# Mutating an antibody Fv against a bacterial HIT domain-containing protein

The target is a bacterial HIT domain-containing protein: MEGEVKRFELHPRLAADCFVAGHFELSLLLLMNDARYPWFILVPQRADVSEIHQLSGALRQQLMSESAAVSEALAVGFSADKINIAALGNVVPQLHVHHIARFRDDPAWPAPVWGKFPAIHYVDDAQLAVIQRLIAHLPPEMLDRA

The starting Fv, numbered sequentially along each chain: VH: EVQLQQSGPELVKPGASVKMSCKASGYTFTSYTIHWVKQKPGQGLEWIGYINILIEDIKYNEKFKGKATLTSDKSSSTAYMELSSLTSEDSAVYYCARGLRMTYWGQGTLVTVSA VL: DIVMTQSPATLSVTPGDRVSLSCRASQSIGTQLHWYRQKSHESPRLLIKYVNELQSGIPSRFSGSGSGSDFTLSINSVEPEDVGVYYCQNKKDKIITFGSGTKLEIK

The two are predicted to dock like this:
Amino acid sequence: MEGEVKRFELHPRLAADCFVAGHFELSLLLLMNDARYPWFILVPQRADVSEIHQLSGALRQQLMSESAAVSEALAVGFSADKINIAALGNVVPQLHVHHIARFRDDPAWPAPVWGKFPAIHYVDDAQLAVIQRLIAHLPPEMLDRA
Amino acid sequence: EVQLQQSGPELVKPGASVKMSCKASGYTFTSYTIHWVKQKPGQGLEWIGYINILIEDIKYNEKFKGKATLTSDKSSSTAYMELSSLTSEDSAVYYCARGLRMTYWGQGTLVTVSA
Amino acid sequence: DIVMTQSPATLSVTPGDRVSLSCRASQSIGTQLHWYRQKSHESPRLLIKYVNELQSGIPSRFSGSGSGSDFTLSINSVEPEDVGVYYCQNKKDKIITFGSGTKLEIK
């Protein structure tokens, strides 16, 4: 008999630090609460996944599809000079993949955004406009909005 | 071209079970959720549940828990629904529909429960 | 659980009329309100998503509006091919609810 399937649950720190924008077929889409950068995160909706290699081939292909869609939406919708992509799991072990629009005049350029400046939180629901701007450049069937 | 081809009509007796199929083509089967919807003759649409094949997540309308069972076969790109303990209230057309917003629909499977 | 109530149940119109179909949710549902049309002997078809966004291939005479718990689908000049039953639909907490339906007929 197969064992009980664990339910996916978003890590509490990601829930505290991010806004939920919606979900793809595989991943939750989050916006990091840092107004300095358009910074979106994909979290595969699978329990007990901390590393990319733990996903099946089909799941990895889907993750890459969702990542490419977010990256293109950032590049086009925000006129990014570069997209930085990283999965950094030392503090939050749940697999989560950062997608950050970078600009030659952004505060941390050319360095990674980590360890440079404290976050500047969105105010007055300004995050909603950022989320809608990204969604406007996603394939029309791909995301179910929050 | 996206297509969802559903199995043919079923005439069944009360108390029996029936299993119907929804065969997908024209897209990557595992990348999209499949929903199931009931429509009794001359009546509206009633959502039964979904199966997200990729993450193996299944959700049922409470009304259909214990009545409907959703499964899939990735190798044949086919989603299935089984209805158990059939009564006359289960006589309906049953649709499958693809995607988070149900953009593509199958043609429906007519189930008739008759003594 | 959310109940979606549509009115009127049947609407008989003349081609060229402007019509409005009402959908009311039993509680506030935000923007998770979508509209489908089912023609006789056909499967349902998505017309409008997220209250007011037309699905690809849907004529511009269709529009949607509303907020909270009260929503409207409008057709600014009805054509004979618009006959059918119109359903609103909500998704909340992964649960999907269809409205009772409005049948649109030509006089």
């Amino acid at each position: 008999m197969e064992g009980e399937v664990k339910r996916f649950e978003l890590h509490p720190r990601l829930a505290a630090d991010c806004f939920v924008a919606g979900h793809f077929e595989l991943s939750l889409l989050l916006l990091m609460n840092d107004a300095r950068y358009p910074w979106f995160i994909l979290v595969p909706q699978r329990a007990d996944v901390s590393e990319i290699h733990q996903l099946s081939g089909a799941l990895r292909q889907q993750l890459m599809s969702e990542s490419a869609a977010v990256s293109e939406a950032l590049a086009v919708g925000f006129s990014a000079d570069k997209i930085n992509i990283a999965a950094l799991g030392n503090v939050v072990p749940q697999l989560h993949v950062h997608h950050i629009a970078r600009f030659r005049d952004d505060p941390a350029w050319p360095a990674p955004v980590w360890g440079k400046f404290p976050a500047i939180h969105y105010v007055d629901d300004a995050q909603l406009a950022v989320i809608q701007r990204l969604i406007a450049h996603l394939p029309p069937e791909m995301l179910d909005r929050a | 071209e996206v297509q969802l081809q559903q199995s043919g009509p079923e005439l069944v007796k009360p108390g029996a079970s029936v299993k119907m199929s929804c065969k997908a083509s024209g897209y990557t089967f595992t990348s999209y959720t499949i929903h199931w919807v009931k429509q009794k003759p001359g009546q509206g649409l009633e959502w039964i549940g979904y199966i997200n094949i990729l993450i193996e997540d299944i959700k049922y309308n409470e009304k259909f828990k214990g009545k409907a069972t959703l499964t899939s076969d990735k190798s044949s790109s086919t989603a299935y629904m089984e209805l158990s303990s059939l009564t006359s209230e289960d006589s309906a057309v049953y649709y499958c529909a693809r995607g988070l917003r149900m953009t593509y629909w199958g043609q429906g499977t007519l189930v008739t429960v008759s003594a | 659980d959310i109940v979606m109530t549509q009115s009127p149940a049947t609407l008989s119109v003349t081609p060229g009329d402007r019509v409005s179909l009402s959908c009311r949710a039993s509680q506030s549902i935000g923007t998770q309100l979508h509209w489908y049309r089912q023609k006789s002997h056909e499967s349902p078809r998505l017309l409008i998503k997220y209250v007011n966004e037309l699905q690809s291939g849907i004529p511009s005479r269709f529009s949607g509006s509303g907020s909270g718990s009260d929503f409207t689908l409008s057709i600014n000049s009805v054509e004979p091919e618009d006959v059918g039953v119109y359903y609103c639909q909500n998704k909340k907490d992964k649960i999907i609810t269809f409205g009772s339906g409005t049948k649109l007929e030509i006089k």

All structures and binding outcomes here are computed predictions, and none has been measured in an experiment.

## Heavy-chain Y104V

Does heavy-chain Y104V make the association with the target less stable?

Result: No, predicted stability is about the same.

Tyr104 in CDR-H3 only grazes target Glu141, and the smaller valine makes no lasting contact. The aromatic ring seems to contribute little, and the starting design remains the parent sequence.

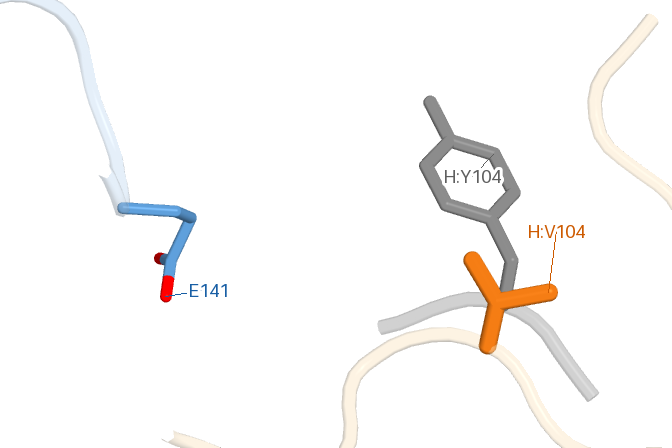
Heavy-chain Y104V beside target Glu141, with the old side chain gray, the new one orange and the target blue. Throughout, dashed lines are the polar contacts of just the one model drawn; some don't hold up in repeat predictions, and the text doesn't count them.

## Heavy-chain R101L

Would heavy-chain R101L leave the antibody binding any differently from the parent sequence?

Result: Yes, it is predicted to bind more strongly.

Arg101 in CDR-H3 rests against target Glu141 and hydrogen-bonds to the backbone of target Leu143. Leucine only brushes target Glu141 and Asp144, but contacts appear elsewhere. Heavy-chain Leu54 forms a backbone hydrogen bond with target Arg46, heavy-chain Glu56 lies against that same arginine, and heavy-chain Leu100 meets target Phe24. Removing the long, charged side chain may let the loops settle better. R101L joins the parent sequence.

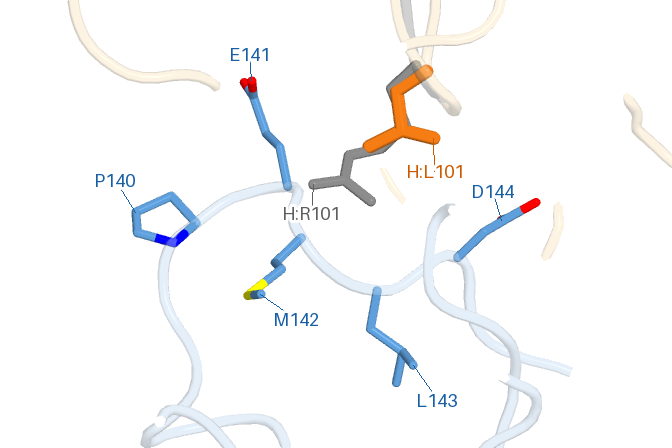
Heavy-chain R101L with the target stretch from Pro140 to Asp144.

## Heavy-chain F29S/Y32N

Does heavy-chain F29S/Y32N compromise recognition of the target?

Result: No, predicted recognition improves.

Both mutations replace aromatic residues in CDR-H1 with small polar ones. Ser29 lightly touches target Pro139, where phenylalanine has no stable contact. Asn32 makes a backbone hydrogen bond to target Glu25, which tyrosine only skims.

The antibody also shifts position. Heavy-chain Ser31 gains a hydrogen bond to Glu25, and heavy-chain Ile55 settles against target Leu59 and Gln62. In exchange, heavy-chain Asn52 loses its bond to the Glu25 backbone, and heavy-chain Leu54 leaves target Glu25 and Arg46. Less bulk may help CDR-H1 surround the glutamate, though neither mutation can be credited alone. Both are carried forward.

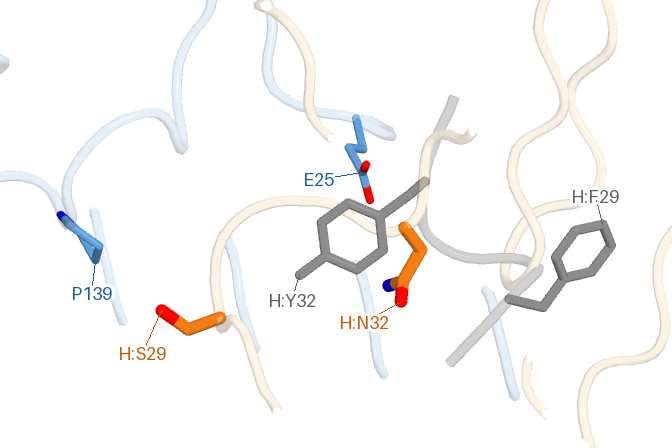
Heavy-chain F29S/Y32N with target Glu25 and Pro139.

## Heavy-chain N32I/L54R

Will the target be bound less tightly after heavy-chain N32I/L54R?

Result: Yes, it is expected to be bound less tightly.

Ile32 loses the backbone hydrogen bond that Asn32 makes to target Glu25. In CDR-H2, Leu54 grazes target Ala58, and arginine extends this faint contact to target Gln62 and Ser65 without finding a salt bridge. Either the lost bond or the unpaired charge could outweigh a new contact between heavy-chain Leu100 and target Leu143. Neither mutation is kept.

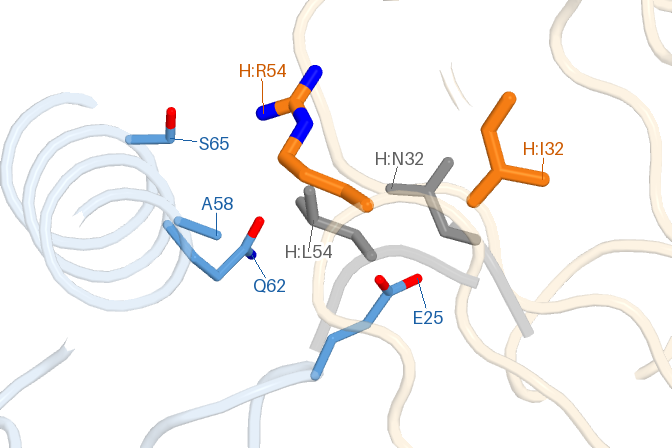
Heavy-chain N32I/L54R with target Glu25, Ala58, Gln62 and Ser65.

## Heavy-chain S29R / light-chain Y50E

What effect does heavy-chain S29R with light-chain Y50E have on affinity?

Result: Predicted affinity decreases.

Tyr50 in CDR-L2 lies against target Arg145 and hydrogen-bonds to its backbone and to target Asp144. Glutamate trades all this for a salt bridge to Arg145, and light-chain Gln32 loses its bonds to the same target residues. Arg29 presses more closely than serine on target Pro139 and pairs with target Glu72. The new charge pairs apparently cannot make up for the disrupted light-chain network, and the parent sequence stands.

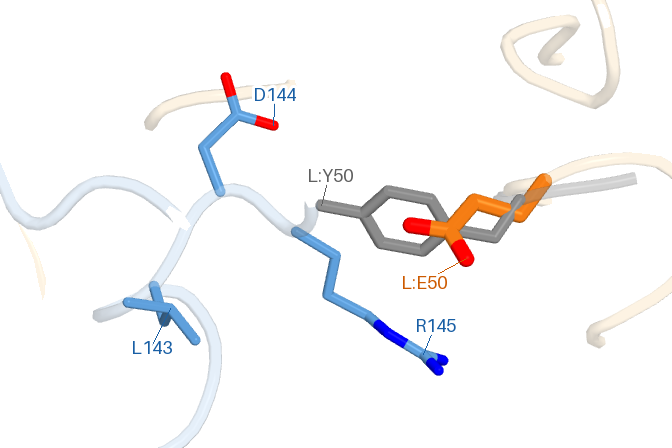
Light-chain Y50E with target Leu143, Asp144 and Arg145.

## Heavy-chain I55V/T103S

Does heavy-chain I55V/T103S make the complex less stable?

Result: Yes, the modelled association becomes less stable.

In CDR-H2, Val55 keeps isoleucine's contacts with target Arg46, Leu59 and Gln62 but, being a carbon smaller, no longer reaches target Leu26. In CDR-H3, Ser103 keeps threonine's hydrogen bond to target Glu141 without the accompanying packing. Lost nonpolar contact is a plausible cause, and the pair is dropped.

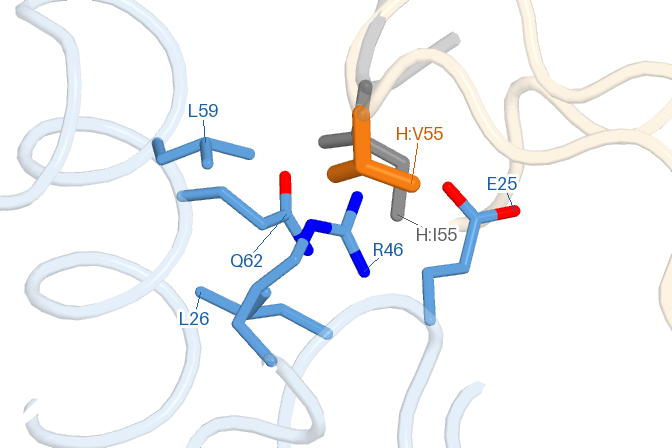
Heavy-chain I55V with target Glu25, Leu26, Arg46, Leu59 and Gln62.

## Heavy-chain K59F / light-chain K91N

Would heavy-chain K59F with light-chain K91N change how strongly the antibody binds?

Result: No, computed binding is essentially no different.

Lys59 in CDR-H2 scarcely reaches target Glu2, and phenylalanine finds no regular partner. In CDR-L3, Asn91 replaces lysine's salt bridge and packing at target Asp144 with a hydrogen bond.

Light-chain Gln32 and Gln55 lose bonds to target Asp144 and Glu141, respectively, while heavy-chain Thr30, heavy-chain Leu100 and light-chain Lys94 pick up contacts. Gains and losses may cancel, and the parent sequence is unchanged.

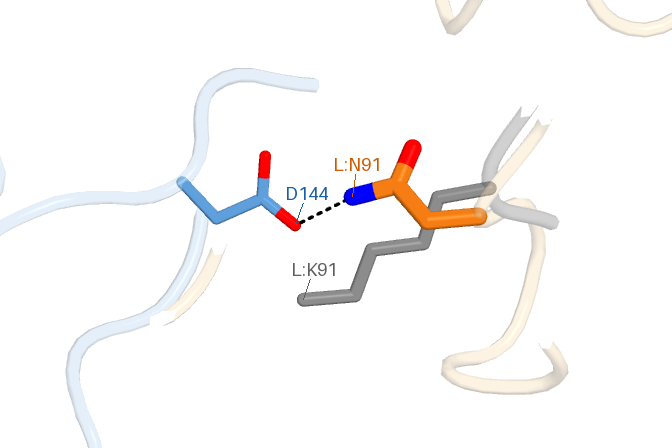
Light-chain K91N beside target Asp144.

## Heavy-chain T103S / light-chain I29V

Does heavy-chain T103S with light-chain I29V compromise recognition?

Result: No, predicted recognition is essentially unaffected.

Ser103 again keeps the hydrogen bond to target Glu141 and gives up the packing. Neither isoleucine nor valine engages the target from position 29 of CDR-L1. Threonine's methyl group thus looks dispensable, which suggests that I55V is behind the loss with heavy-chain I55V/T103S. This variant is not carried forward.

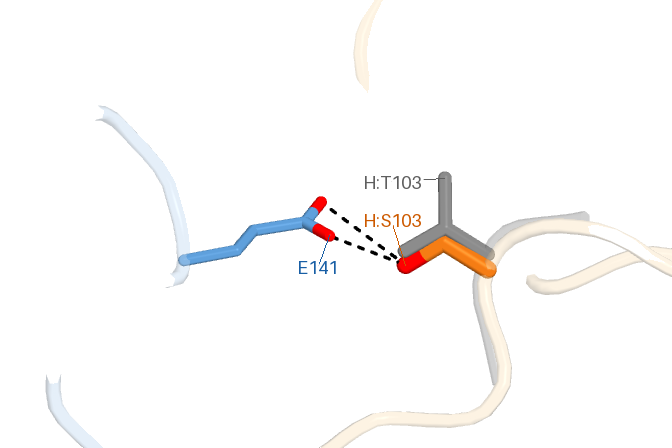
Heavy-chain T103S beside target Glu141.

## Heavy-chain D57I / light-chain Y50G

Will the target be held less tightly after heavy-chain D57I and light-chain Y50G?

Result: Yes, far less tightly, according to the prediction.

In the parent sequence, Asp57 in CDR-H2 just reaches target Glu25 and Arg46, while Tyr50 holds target Asp144 and Arg145. The variant cannot be placed reliably on the target, so its contacts are unknown. Glycine removes the tyrosine's ring and hydroxyl, a plausible source of damage, but D57I may contribute too. Both are discarded.

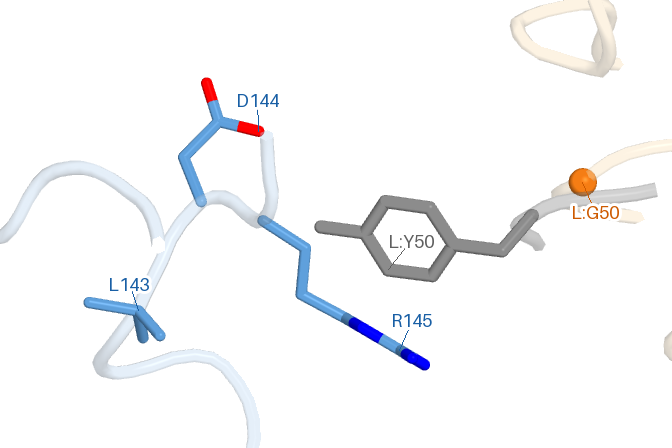
Light-chain Y50G with target Leu143, Asp144 and Arg145.

## Heavy-chain T33D/I58L

How does heavy-chain T33D/I58L affect affinity for the target?

Result: Computed affinity decreases sharply.

Thr33 in CDR-H1 hydrogen-bonds to target Glu25 through both backbone and side chain. Aspartate loses contact, probably because the negative charges repel. In CDR-H2, I58L merely swaps a glancing touch on target Glu2 for one on Glu4. Heavy-chain Asn32 gains a bond to Glu25, but light-chain Gln55 loses its bond to target Glu141. The parent sequence stays.

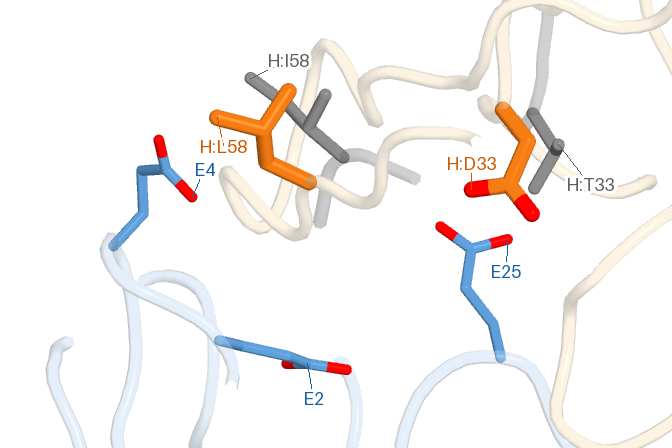
Heavy-chain T33D/I58L with target Glu2, Glu4 and Glu25.

## Heavy-chain T103S / light-chain K91R

Does heavy-chain T103S with light-chain K91R destabilize the association?

Result: No, the association is predicted to become more stable.

Arg91 keeps the salt bridge to target Asp144 and Ser103 keeps the hydrogen bond to target Glu141, although each loses packing. Elsewhere, heavy-chain Leu54 now nestles against Ala58, Gln61 and Gln62 on a target helix.

Arginine's broad, flat charged group may meet the aspartate in a way that seats the antibody better. The neutral outcome of T103S alongside light-chain I29V fits that idea, but K91R is not tested alone. Both mutations enter the parent sequence.

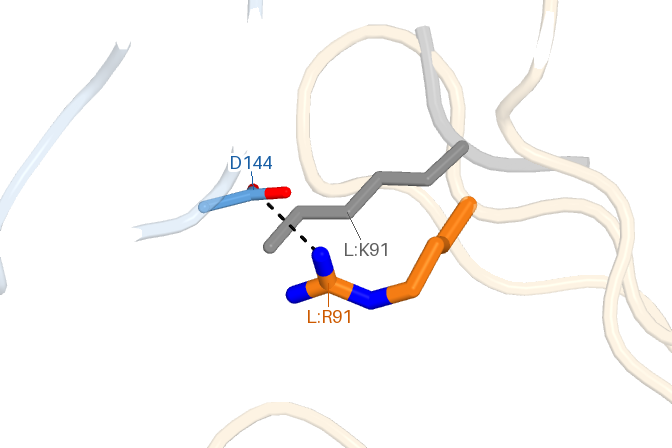
Light-chain K91R beside target Asp144.

## Heavy-chain L100K / light-chain Y50R

Would heavy-chain L100K with light-chain Y50R bind any differently from the parent sequence?

Result: Yes, it is predicted to bind far more weakly.

Leu100 in CDR-H3 leans on target Asp144. Lysine adds a salt bridge there, touches target Glu25 and hydrogen-bonds to the backbones of target His23 and Met142. Arg50, however, loses tyrosine's bond to the backbone of target Arg145 and brings positive charge up against it. Light-chain Gln32 also lets go of target Asp144 and Arg145. Repulsion is a likely cause, though burying a lysine could also be costly. Neither mutation is kept.

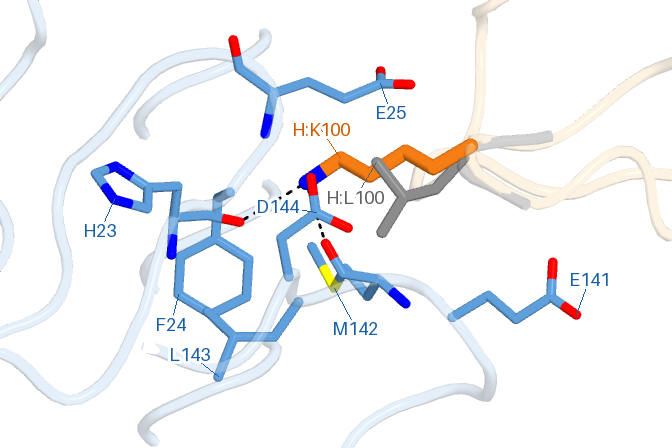
Heavy-chain L100K with target His23 to Glu25 and Glu141 to Asp144.

## Heavy-chain T33Y/L54I

Does heavy-chain T33Y/L54I compromise recognition of the target?

Result: Yes, modelled recognition is severely compromised.

Tyr33 lies against target Glu25 without threonine's hydrogen bonds. Ile54 only skims target Ala58 and Gln62, on the helix where leucine sits snugly. Heavy-chain Asn32 gains a bond to Glu25, while heavy-chain Ile55 moves from target Leu26 to Glu25. A bulky ring and a differently branched side chain may each spoil the fit, and the variant is set aside.

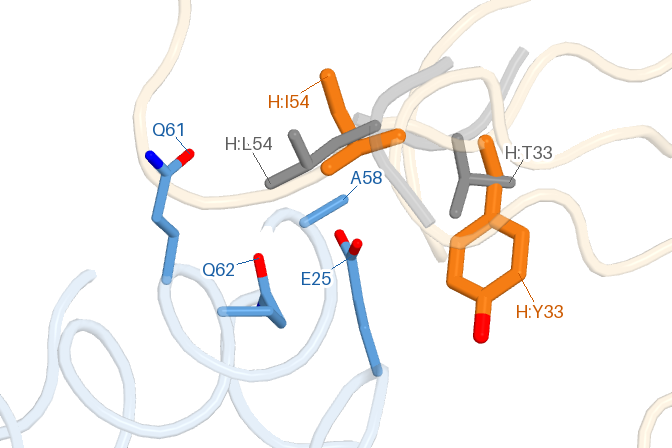
Heavy-chain T33Y/L54I with target Glu25, Ala58, Gln61 and Gln62.

## Heavy-chain L100F

Will the target be bound less tightly after heavy-chain L100F?

Result: No, it is expected to be bound about equally tightly.

Phenylalanine keeps leucine's contact with target Asp144 and extends to target Phe24 and Leu143. CDR-H1 changes partners: heavy-chain Ser29 and Thr30 bond to the backbones of target Pro140 and Glu141, while heavy-chain Thr33 loses its bonds to target Glu25. The exchange appears even, so the parent sequence retains Leu100.

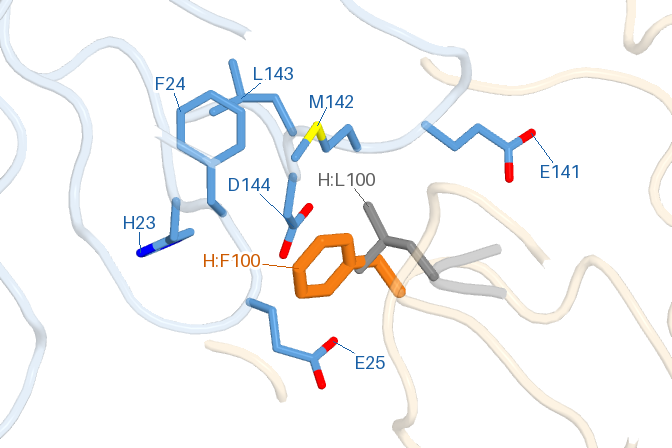
Heavy-chain L100F with target His23 to Glu25 and Glu141 to Asp144.

## Heavy-chain E56D/D57I

What does heavy-chain E56D/D57I do to affinity?

Result: Predicted affinity decreases.

In the current parent sequence, Asp57 in CDR-H2 forms a salt bridge with target Arg46, and Glu56 has no consistent partner. In the variant, Asp56 takes over the bridge, and Ile57 only brushes target Glu25 and Arg46. Heavy-chain Leu54 also loses its packing against target Ala58 and Gln61, so moving the charge may tug the loop off the helix. The pair is dropped.

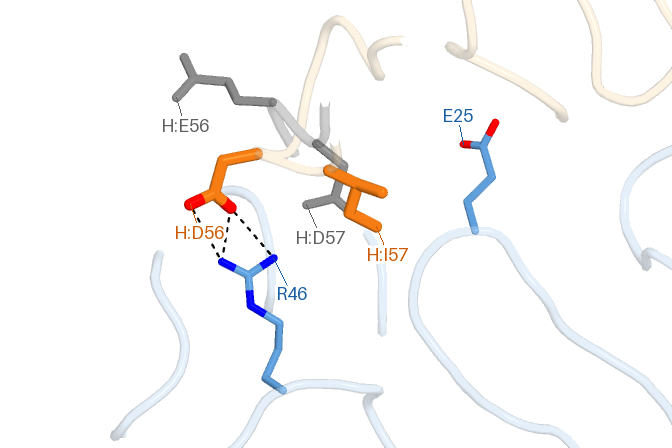
Heavy-chain E56D/D57I with target Glu25 and Arg46.

## Heavy-chain F29S/Y32N/R101L/T103S with light-chain K91R

The best design overall combines these mutations. It is predicted to bind far better than the starting Fv, with a confidently modelled interface.

Its sequence: VH: EVQLQQSGPELVKPGASVKMSCKASGYTSTSNTIHWVKQKPGQGLEWIGYINILIEDIKYNEKFKGKATLTSDKSSSTAYMELSSLTSEDSAVYYCARGLLMSYWGQGTLVTVSA VL: DIVMTQSPATLSVTPGDRVSLSCRASQSIGTQLHWYRQKSHESPRLLIKYVNELQSGIPSRFSGSGSGSDFTLSINSVEPEDVGVYYCQNRKDKIITFGSGTKLEIK

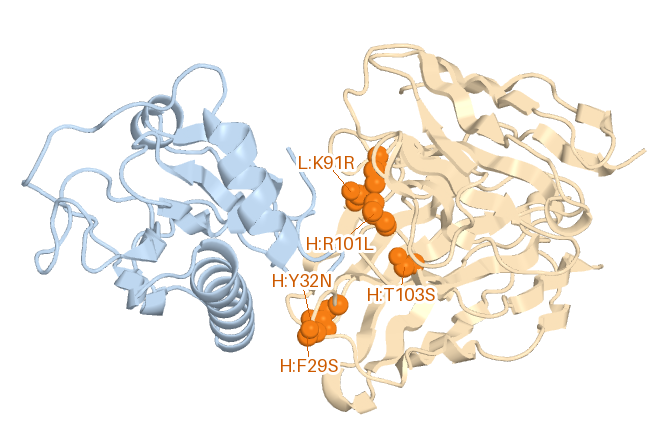
The whole final complex, with the target pale blue, the antibody pale orange and the side chains that differ from the start as orange spheres.

## What this target wants from a binder

Around target Glu25, the predictions favor small, neutral hydrogen-bond donors: heavy-chain Ser31, Asn32, Thr33 and Asn52. Next to them, they favor aliphatic side chains, with heavy-chain Leu54 and Ile55 covering the target helix from Ala58 to Gln62 and reaching target Leu26. Heavy-chain Asp57 supplies a negative charge for target Arg46.

Near the target's C-terminus, Glu141 is met by heavy-chain Leu101, preferred over arginine, and by hydrogen bonds from heavy-chain Ser103 and light-chain Gln55. Target Asp144 pairs with light-chain Arg91 and accepts either leucine or phenylalanine at heavy-chain position 100. Light-chain Gln32, Tyr50 and Glu53 hold target Arg145 through hydrogen bonds, aromatic packing and a salt bridge.

The predictions argue against acidic or bulky residues at heavy-chain position 33, shortening heavy-chain Ile55, and replacing heavy-chain Leu54, heavy-chain Asp57 or light-chain Tyr50, although this evidence all comes from paired mutations. They also disfavor new salt bridges that come at the expense of existing packing and hydrogen bonds.